# Side-chain changes in a nanobody designed against SpoVG

The target was the bacterial putative septation protein SpoVG.

Target sequence: MQITDIKIRRIYQDNRLRALVSLTLDGELAVHDIKVIEGPERLFVAMPSRRDDNGTFRDIVHPITSDMRQRVESQILAAYHAYIDALKSTRDIQPKEEAPAENAPAQEE

Starting nanobody sequence: EVQLVESGGGLVQAGGSLRLFCAASGFTSSYSITAWLRQAPGKRREWVATIADNGYTDYADSVKDRFTISRDNAKNTVSLQMNSLKPEDTAIYFCARLDFTITGGSEDLFPYWGQGTQVTVSS

Computed backbone of the complex, before any changes:
């Protein structure tokens, strides 16, 4: 089972909850409400959960193998960091190449 | 296929307001980051404001509190409301867009650009 898409749906500032994430599995199944959370020593990924009748949160979707757990966490955290880096880089936007990246009008025939 | 088109530029007196629009067409994903930049005569292009598809916004210090970036997903447009305009805001304003994906990385941070719209603020 392959992770084929990861979308950062929302980001938060100054909050233990850092992001809401969606992933797509095998191009066919979407999982929403995955969370990136600041833990004591590192970020971690929490699967979608629902409060039961006892007030306890229970995951409604989760990996059942250690390999899938590791791939889900590592790929979501990588996507989160790449998204945050892209947002921070907007302050320093440069064209790829000064000459060819300019919005020049067509000037050659 | 894909296009970004800026509009709303013009001549305005100092203290006035303008609203710029960046219309996107041909894009298949709404998962994006859009930025406004400007280039004054004889100067390098400088960043003005950013909005992400999830509503995150950020502004250059020189325009903070005067400019507001916003998105209309139904019209596939990003706008820049510019209030309290000053002569130093005179520039060609460009919008740039990054469509973010997990495949292929993020090496092309802003590959899509509009042709620009002129804003002239007279004193």

All structures and outcomes here were computed rather than measured, and real binding may differ.

1. The first candidate carried T57→I in the binder's CDR2, where threonine had no steady contact with the target. Predicted binding was improved, and this became the baseline. The isoleucine only grazed target Q13, but binder N54 gained packing against target I11 and Y83, and binder S30 gained a backbone hydrogen bond to target K7. Some contacts were lost, including binder D53's hydrogen bond to target Y83. The benefit was probably indirect.

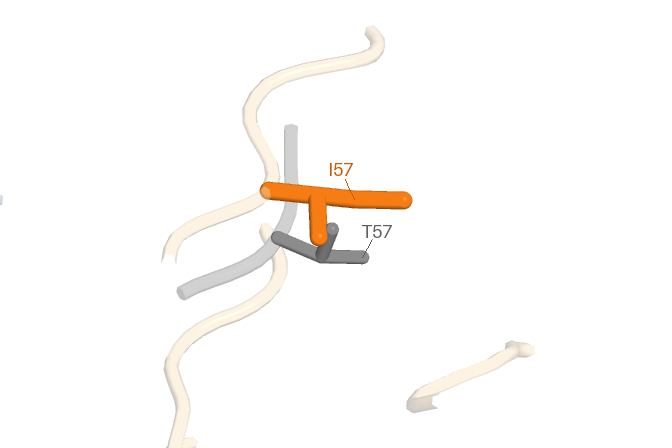
T57→I is shown with the old side chain gray and the new one orange; target residues, blue in close-ups, are too distant to appear here. These views use one predicted model apiece and draw its polar contacts as dashes; the text counts only contacts that most of the models share.

2. In CDR1, I33→N replaced an isoleucine that rested against Y83, A86 and L87 of the target helix. The calculation strongly disfavored the change. No reliable binding arrangement emerged, perhaps because a polar amide was a poor partner for this hydrophobic patch.

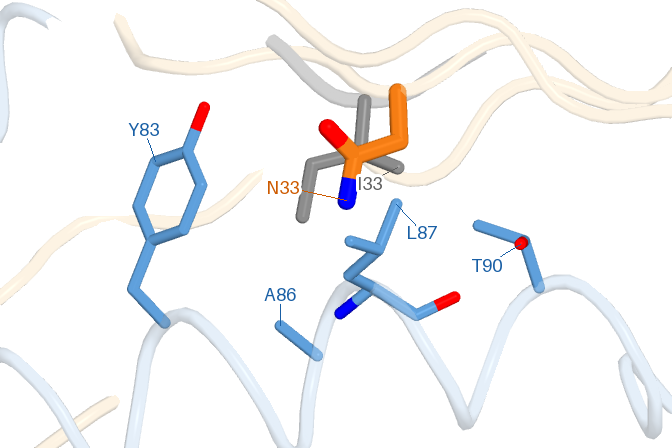
I33→N is shown with target Y83, A86, L87 and T90.

3. P111→D altered a CDR3 proline that lay against target I93. The candidate was predicted to bind more weakly than the baseline. Aspartate found no lasting contact, suggesting that a charged group could not substitute for the nonpolar ring.

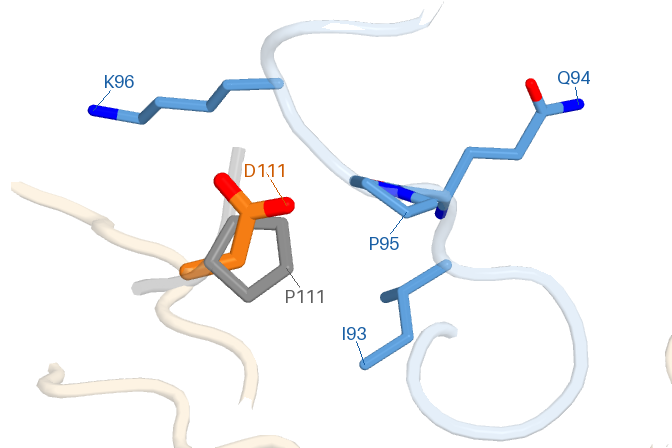
P111→D is shown with target I93, Q94, P95 and K96.

4. Y56→F removed the hydroxyl from a CDR2 tyrosine in contact with target I11, Q13 and L87. Predicted binding was reduced. Phenylalanine kept the same partners, but binder S30 lost its bond to target K7, and binder L98 lost contact with target I93. The local contacts did not explain the preference for the hydroxyl.

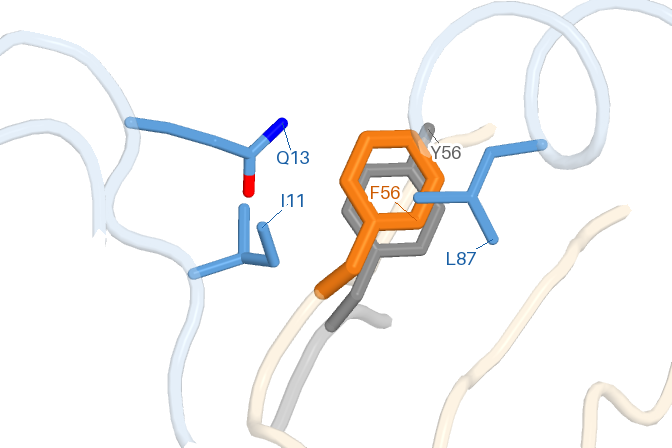
Y56→F is shown with target I11, Q13 and L87.

5. This candidate combined T50→L in CDR2 with F100→Y in CDR3. The threonine had touched and hydrogen-bonded to target T90, while the phenylalanine had covered target A82, Y83 and A86. Together the changes were predicted to diminish binding. Tyrosine kept those contacts, and leucine met target T90 and R91 without the hydrogen bond. The binder shifted, and its Y31 lost interactions with target K7 and I8. Losing the threonine hydroxyl may have mattered, but neither change was tested alone.

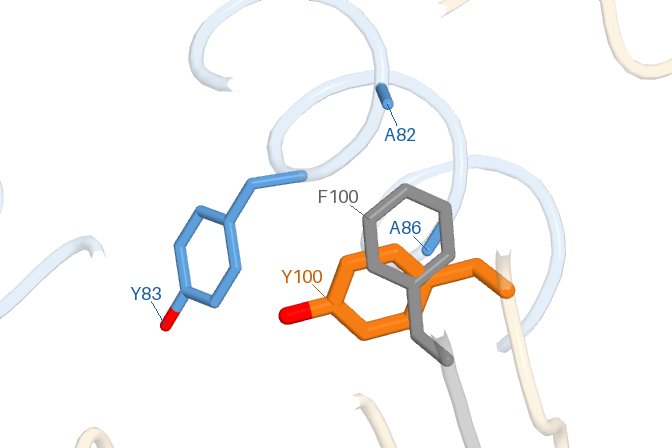
F100→Y is shown with target A82, Y83 and A86.

6. Y56→W enlarged the binder ring that touched target I11, Q13 and L87. It was disfavored by the calculation. Tryptophan reached the same residues, but hydrogen bonds from CDR1 to target I6 and K7 disappeared. Since phenylalanine also fell short, tyrosine's particular size and polarity may have suited this site.

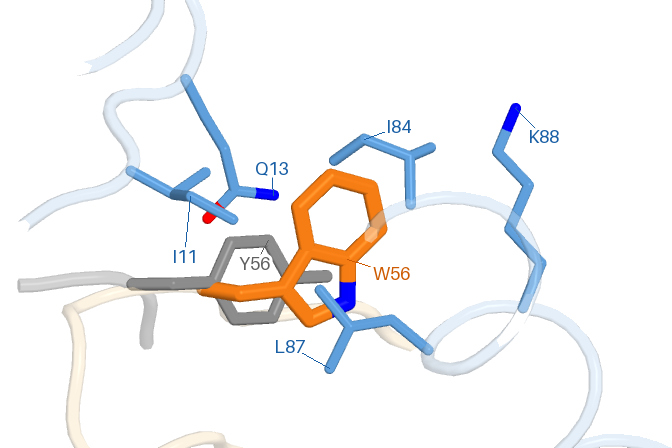
Y56→W is shown with target I11, Q13, I84, L87 and K88.

7. I33→D put a charge where the binder's isoleucine had met target Y83, A86 and L87. Predicted binding was sharply reduced, and the nanobody could not be placed with confidence. As with asparagine, the likely problem was a water-loving group facing a nonpolar surface.

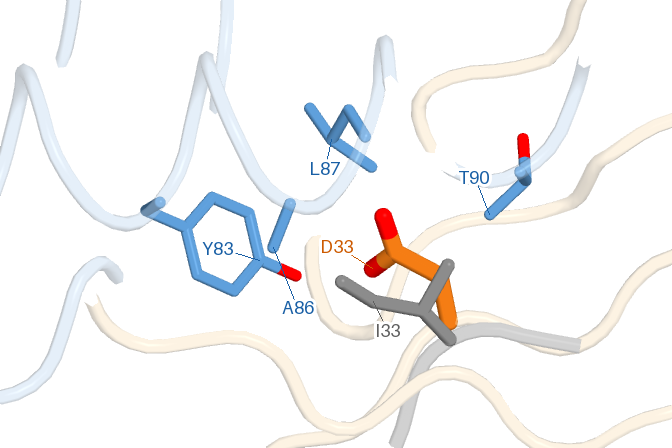
I33→D is overlaid on the baseline pose, with target Y83, A86, L87 and T90.

8. D53→N and N54→G were made together in CDR2. The aspartate had only brushed target Y83. Binder N54 had packed against target R10, I11 and Y83, hydrogen-bonding to Y83 and the backbones of I8 and I11. The pair was predicted to bind more weakly. Both new residues made only faint contacts, and binder Y31 lost its bonds to the target backbone while gaining one to target R9. Removal of the N54 side chain was a plausible cause.

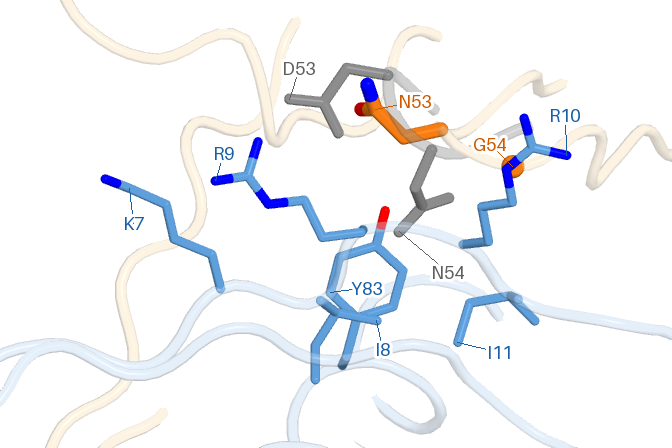
D53→N and N54→G are shown with target K7 through I11 and Y83.

9. T50→Y and A52→F brought aromatic rings into CDR2, where threonine had bonded to target T90 and alanine had lightly touched target Y83 and L87. The calculation heavily disfavored this candidate and gave no dependable complex. One or both rings may have been too bulky to fit beside the helix.

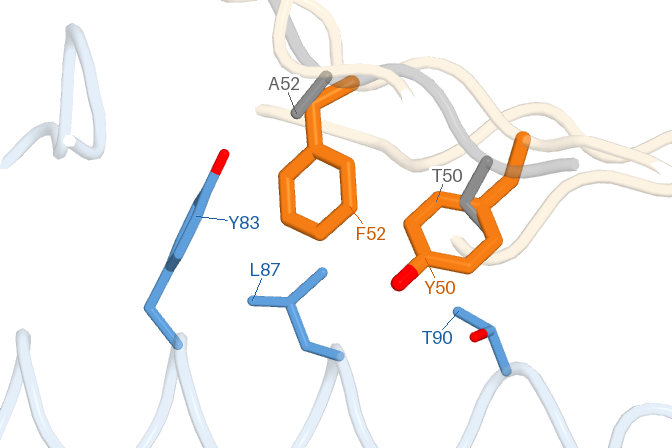
T50→Y and A52→F are shown with target Y83, L87 and T90.

10. N54→G was next made alone, removing the binder side chain that linked the target's I8–I11 strand to Y83 on its helix. This was predicted to diminish binding. Glycine retained only the backbone hydrogen bond with target I11, and the binder moved. The asparagine probably helped hold CDR2 against strand and helix at once.

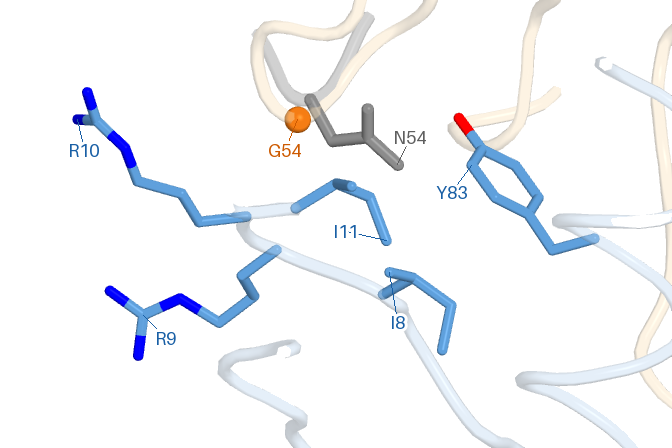
N54→G is shown with target I8, R9, R10, I11 and Y83.

11. In CDR3, L98→D replaced a leucine nestled against target T90 and I93. The candidate was predicted to bind far more weakly. No trustworthy pose was found, possibly because burying a carboxylate there meant shedding water without gaining an opposite charge.

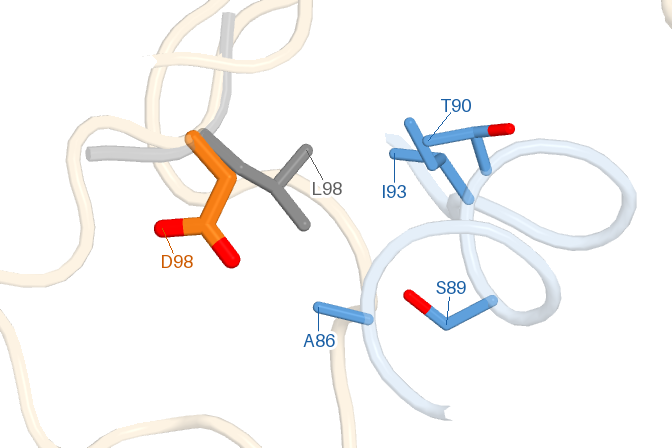
L98→D is overlaid on the baseline pose, with target A86, S89, T90 and I93.

12. S30→D in CDR1 was paired with A52→S in CDR2. The original serine had made a backbone hydrogen bond to target K7, and the alanine had skimmed target Y83 and L87. The pair was predicted to boost binding greatly and joined T57→I in the baseline. Each new residue touched the same neighbors only lightly. Binder framework residues L37 and W47 regained packing on target I93 and T90 respectively, while binder L98 and P111 lost theirs on I93. Attraction between the aspartate and target K7 may have helped, but the contacts did not explain so large a gain, and neither change was isolated.

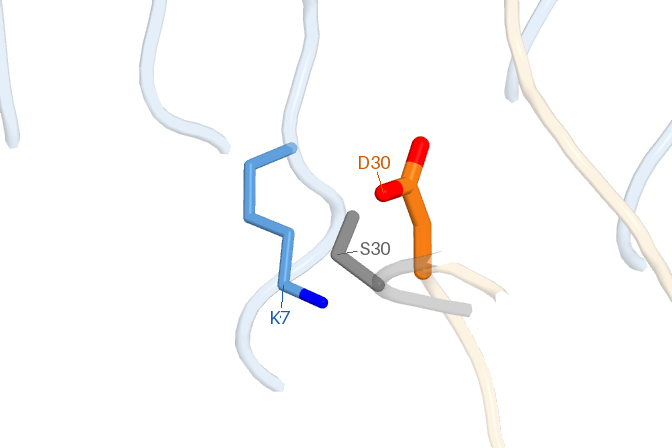
S30→D is shown with target K7.

13. Y31→L in CDR1 came with L109→Y in CDR3. The tyrosine had lain against target K7, I8 and Y83 and bonded to the I8 backbone, while the leucine had touched target A86. Against the new baseline, predicted binding was greatly reduced. Binder L31 kept only target K7, and binder Y109 had no stable partner. A new salt bridge from binder D30 to target K7 apparently could not offset these losses.

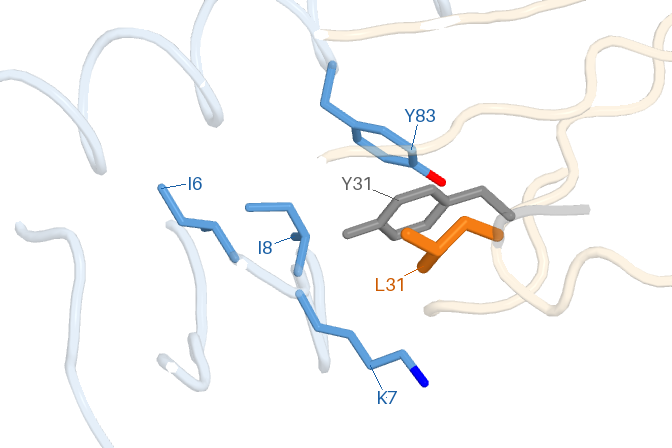
Y31→L is shown with target I6, K7, I8 and Y83.

14. S52→V and D53→N changed adjacent CDR2 residues that had grazed target Y83, with the serine also near target L87. The candidate was strongly disfavored by the calculation, and its placement was uncertain. Branched valine may have crowded the helix, although losing the aspartate's charge could also have contributed.

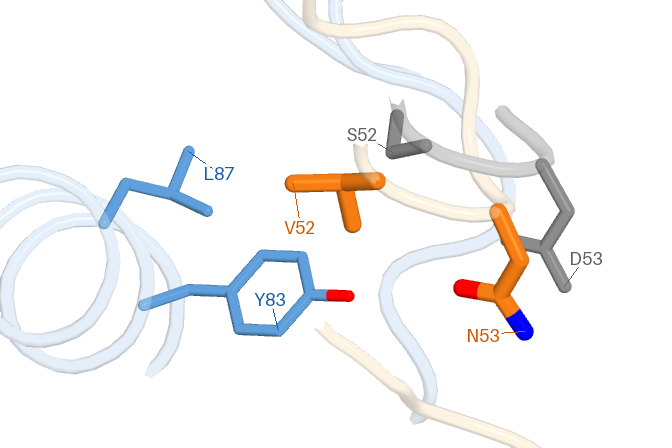
S52→V and D53→N are shown with target Y83 and L87.

15. I57→R and D58→N made CDR2 more positive. The isoleucine had formed a backbone hydrogen bond to target Q13, and the aspartate a salt bridge with target R91. These changes were predicted to diminish binding severely, leaving no convincing pose. Asparagine could not preserve the charge pair, and the added arginine may have repelled target R91, but their effects were not separated.

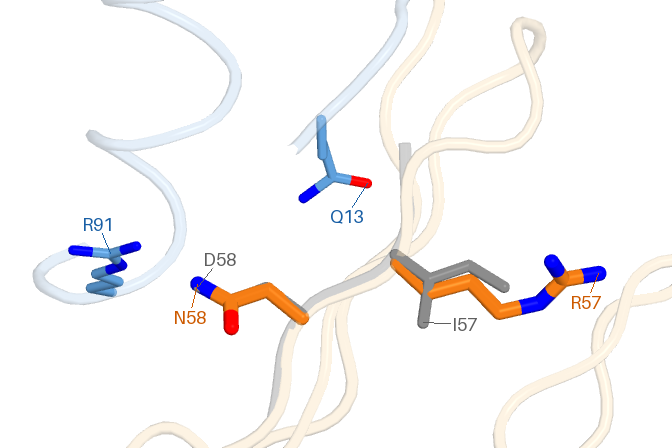
I57→R and D58→N are overlaid on the baseline pose, with target Q13 and R91.

16. F100→Y was combined with I102→R in CDR3. The phenylalanine had contacted target A82, Y83 and A86, and the isoleucine target I8 and A79. The result was predicted to bind much more weakly. In a shifted pose, tyrosine kept only target Y83, arginine made just a backbone hydrogen bond with target I6, and binder Y31 lost its hold on target I8 and Y83. A charge probably suited the nonpolar site poorly, though F100→Y may have shared responsibility.

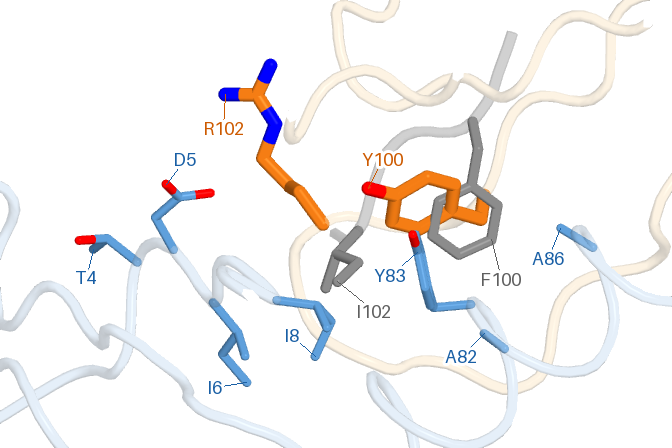
F100→Y and I102→R are shown with target T4, D5, I6, I8, A82, Y83 and A86.

17. Y31→F and Y56→A altered two binder tyrosines, the first touching target K7, I8 and Y83, the second target I11, Q13 and L87. Predicted binding was reduced by a wide margin. Phenylalanine preserved the packing but not the hydrogen bond to the target I8 backbone, and alanine reached only target L87. Binder I102 also parted from target I8 and A79. Either the missing hydroxyl or the missing ring could have been responsible.

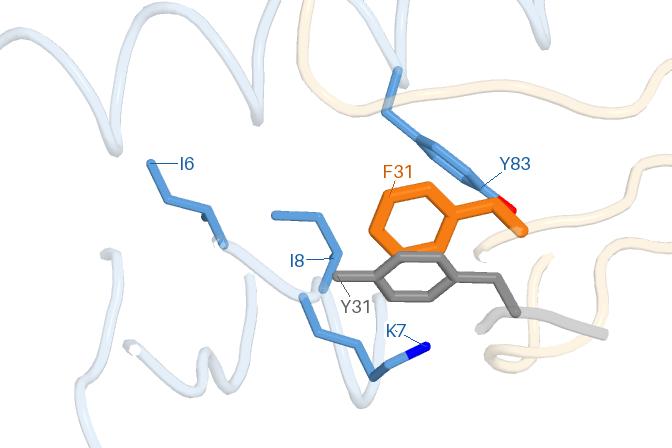
Y31→F is shown with target I6, K7, I8 and Y83.

The best design was candidate 12, which carried S30→D, A52→S and T57→I and was predicted to bind far more tightly than the starting nanobody.

Final sequence: EVQLVESGGGLVQAGGSLRLFCAASGFTSDYSITAWLRQAPGKRREWVATISDNGYIDYADSVKDRFTISRDNAKNTVSLQMNSLKPEDTAIYFCARLDFTITGGSEDLFPYWGQGTQVTVSS

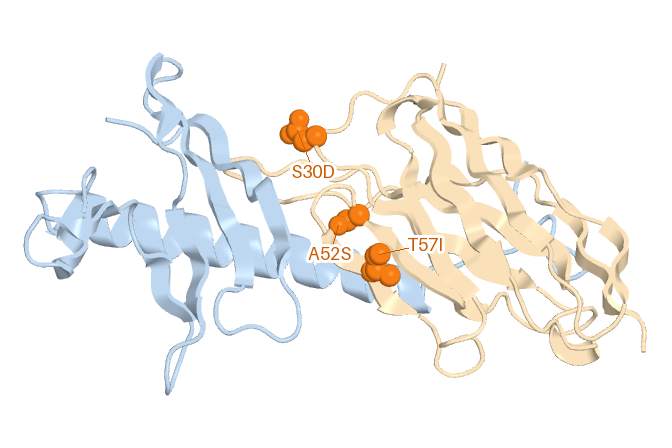
The final complex is shown with the target pale blue, the binder pale orange and the side chains that differ from the start as orange spheres.

Overall, the predictions favored a binder that covered the target helix and its surroundings with hydrophobic side chains at I33, L98, F100 and I102. Binder Y31, N54 and Y56 spanned the target's strand and helix, with tyrosine preferred at 56 and hydrogen-bonding side chains apparently useful at 31 and 54. Binder T50 offered a hydroxyl to target T90, and binder D58 a negative charge to target R91, while framework L37, W47 and W113 covered the helix end and the following loop. The calculation also favored isoleucine at 57, and aspartate at 30 together with serine at 52. It disfavored polar residues at 33, aspartate at 98 or 111, and glycine at 54. On the less certain evidence of paired changes, it also disfavored added bulk at 50 and 52, tyrosine at 100, and arginine at 57 or 102.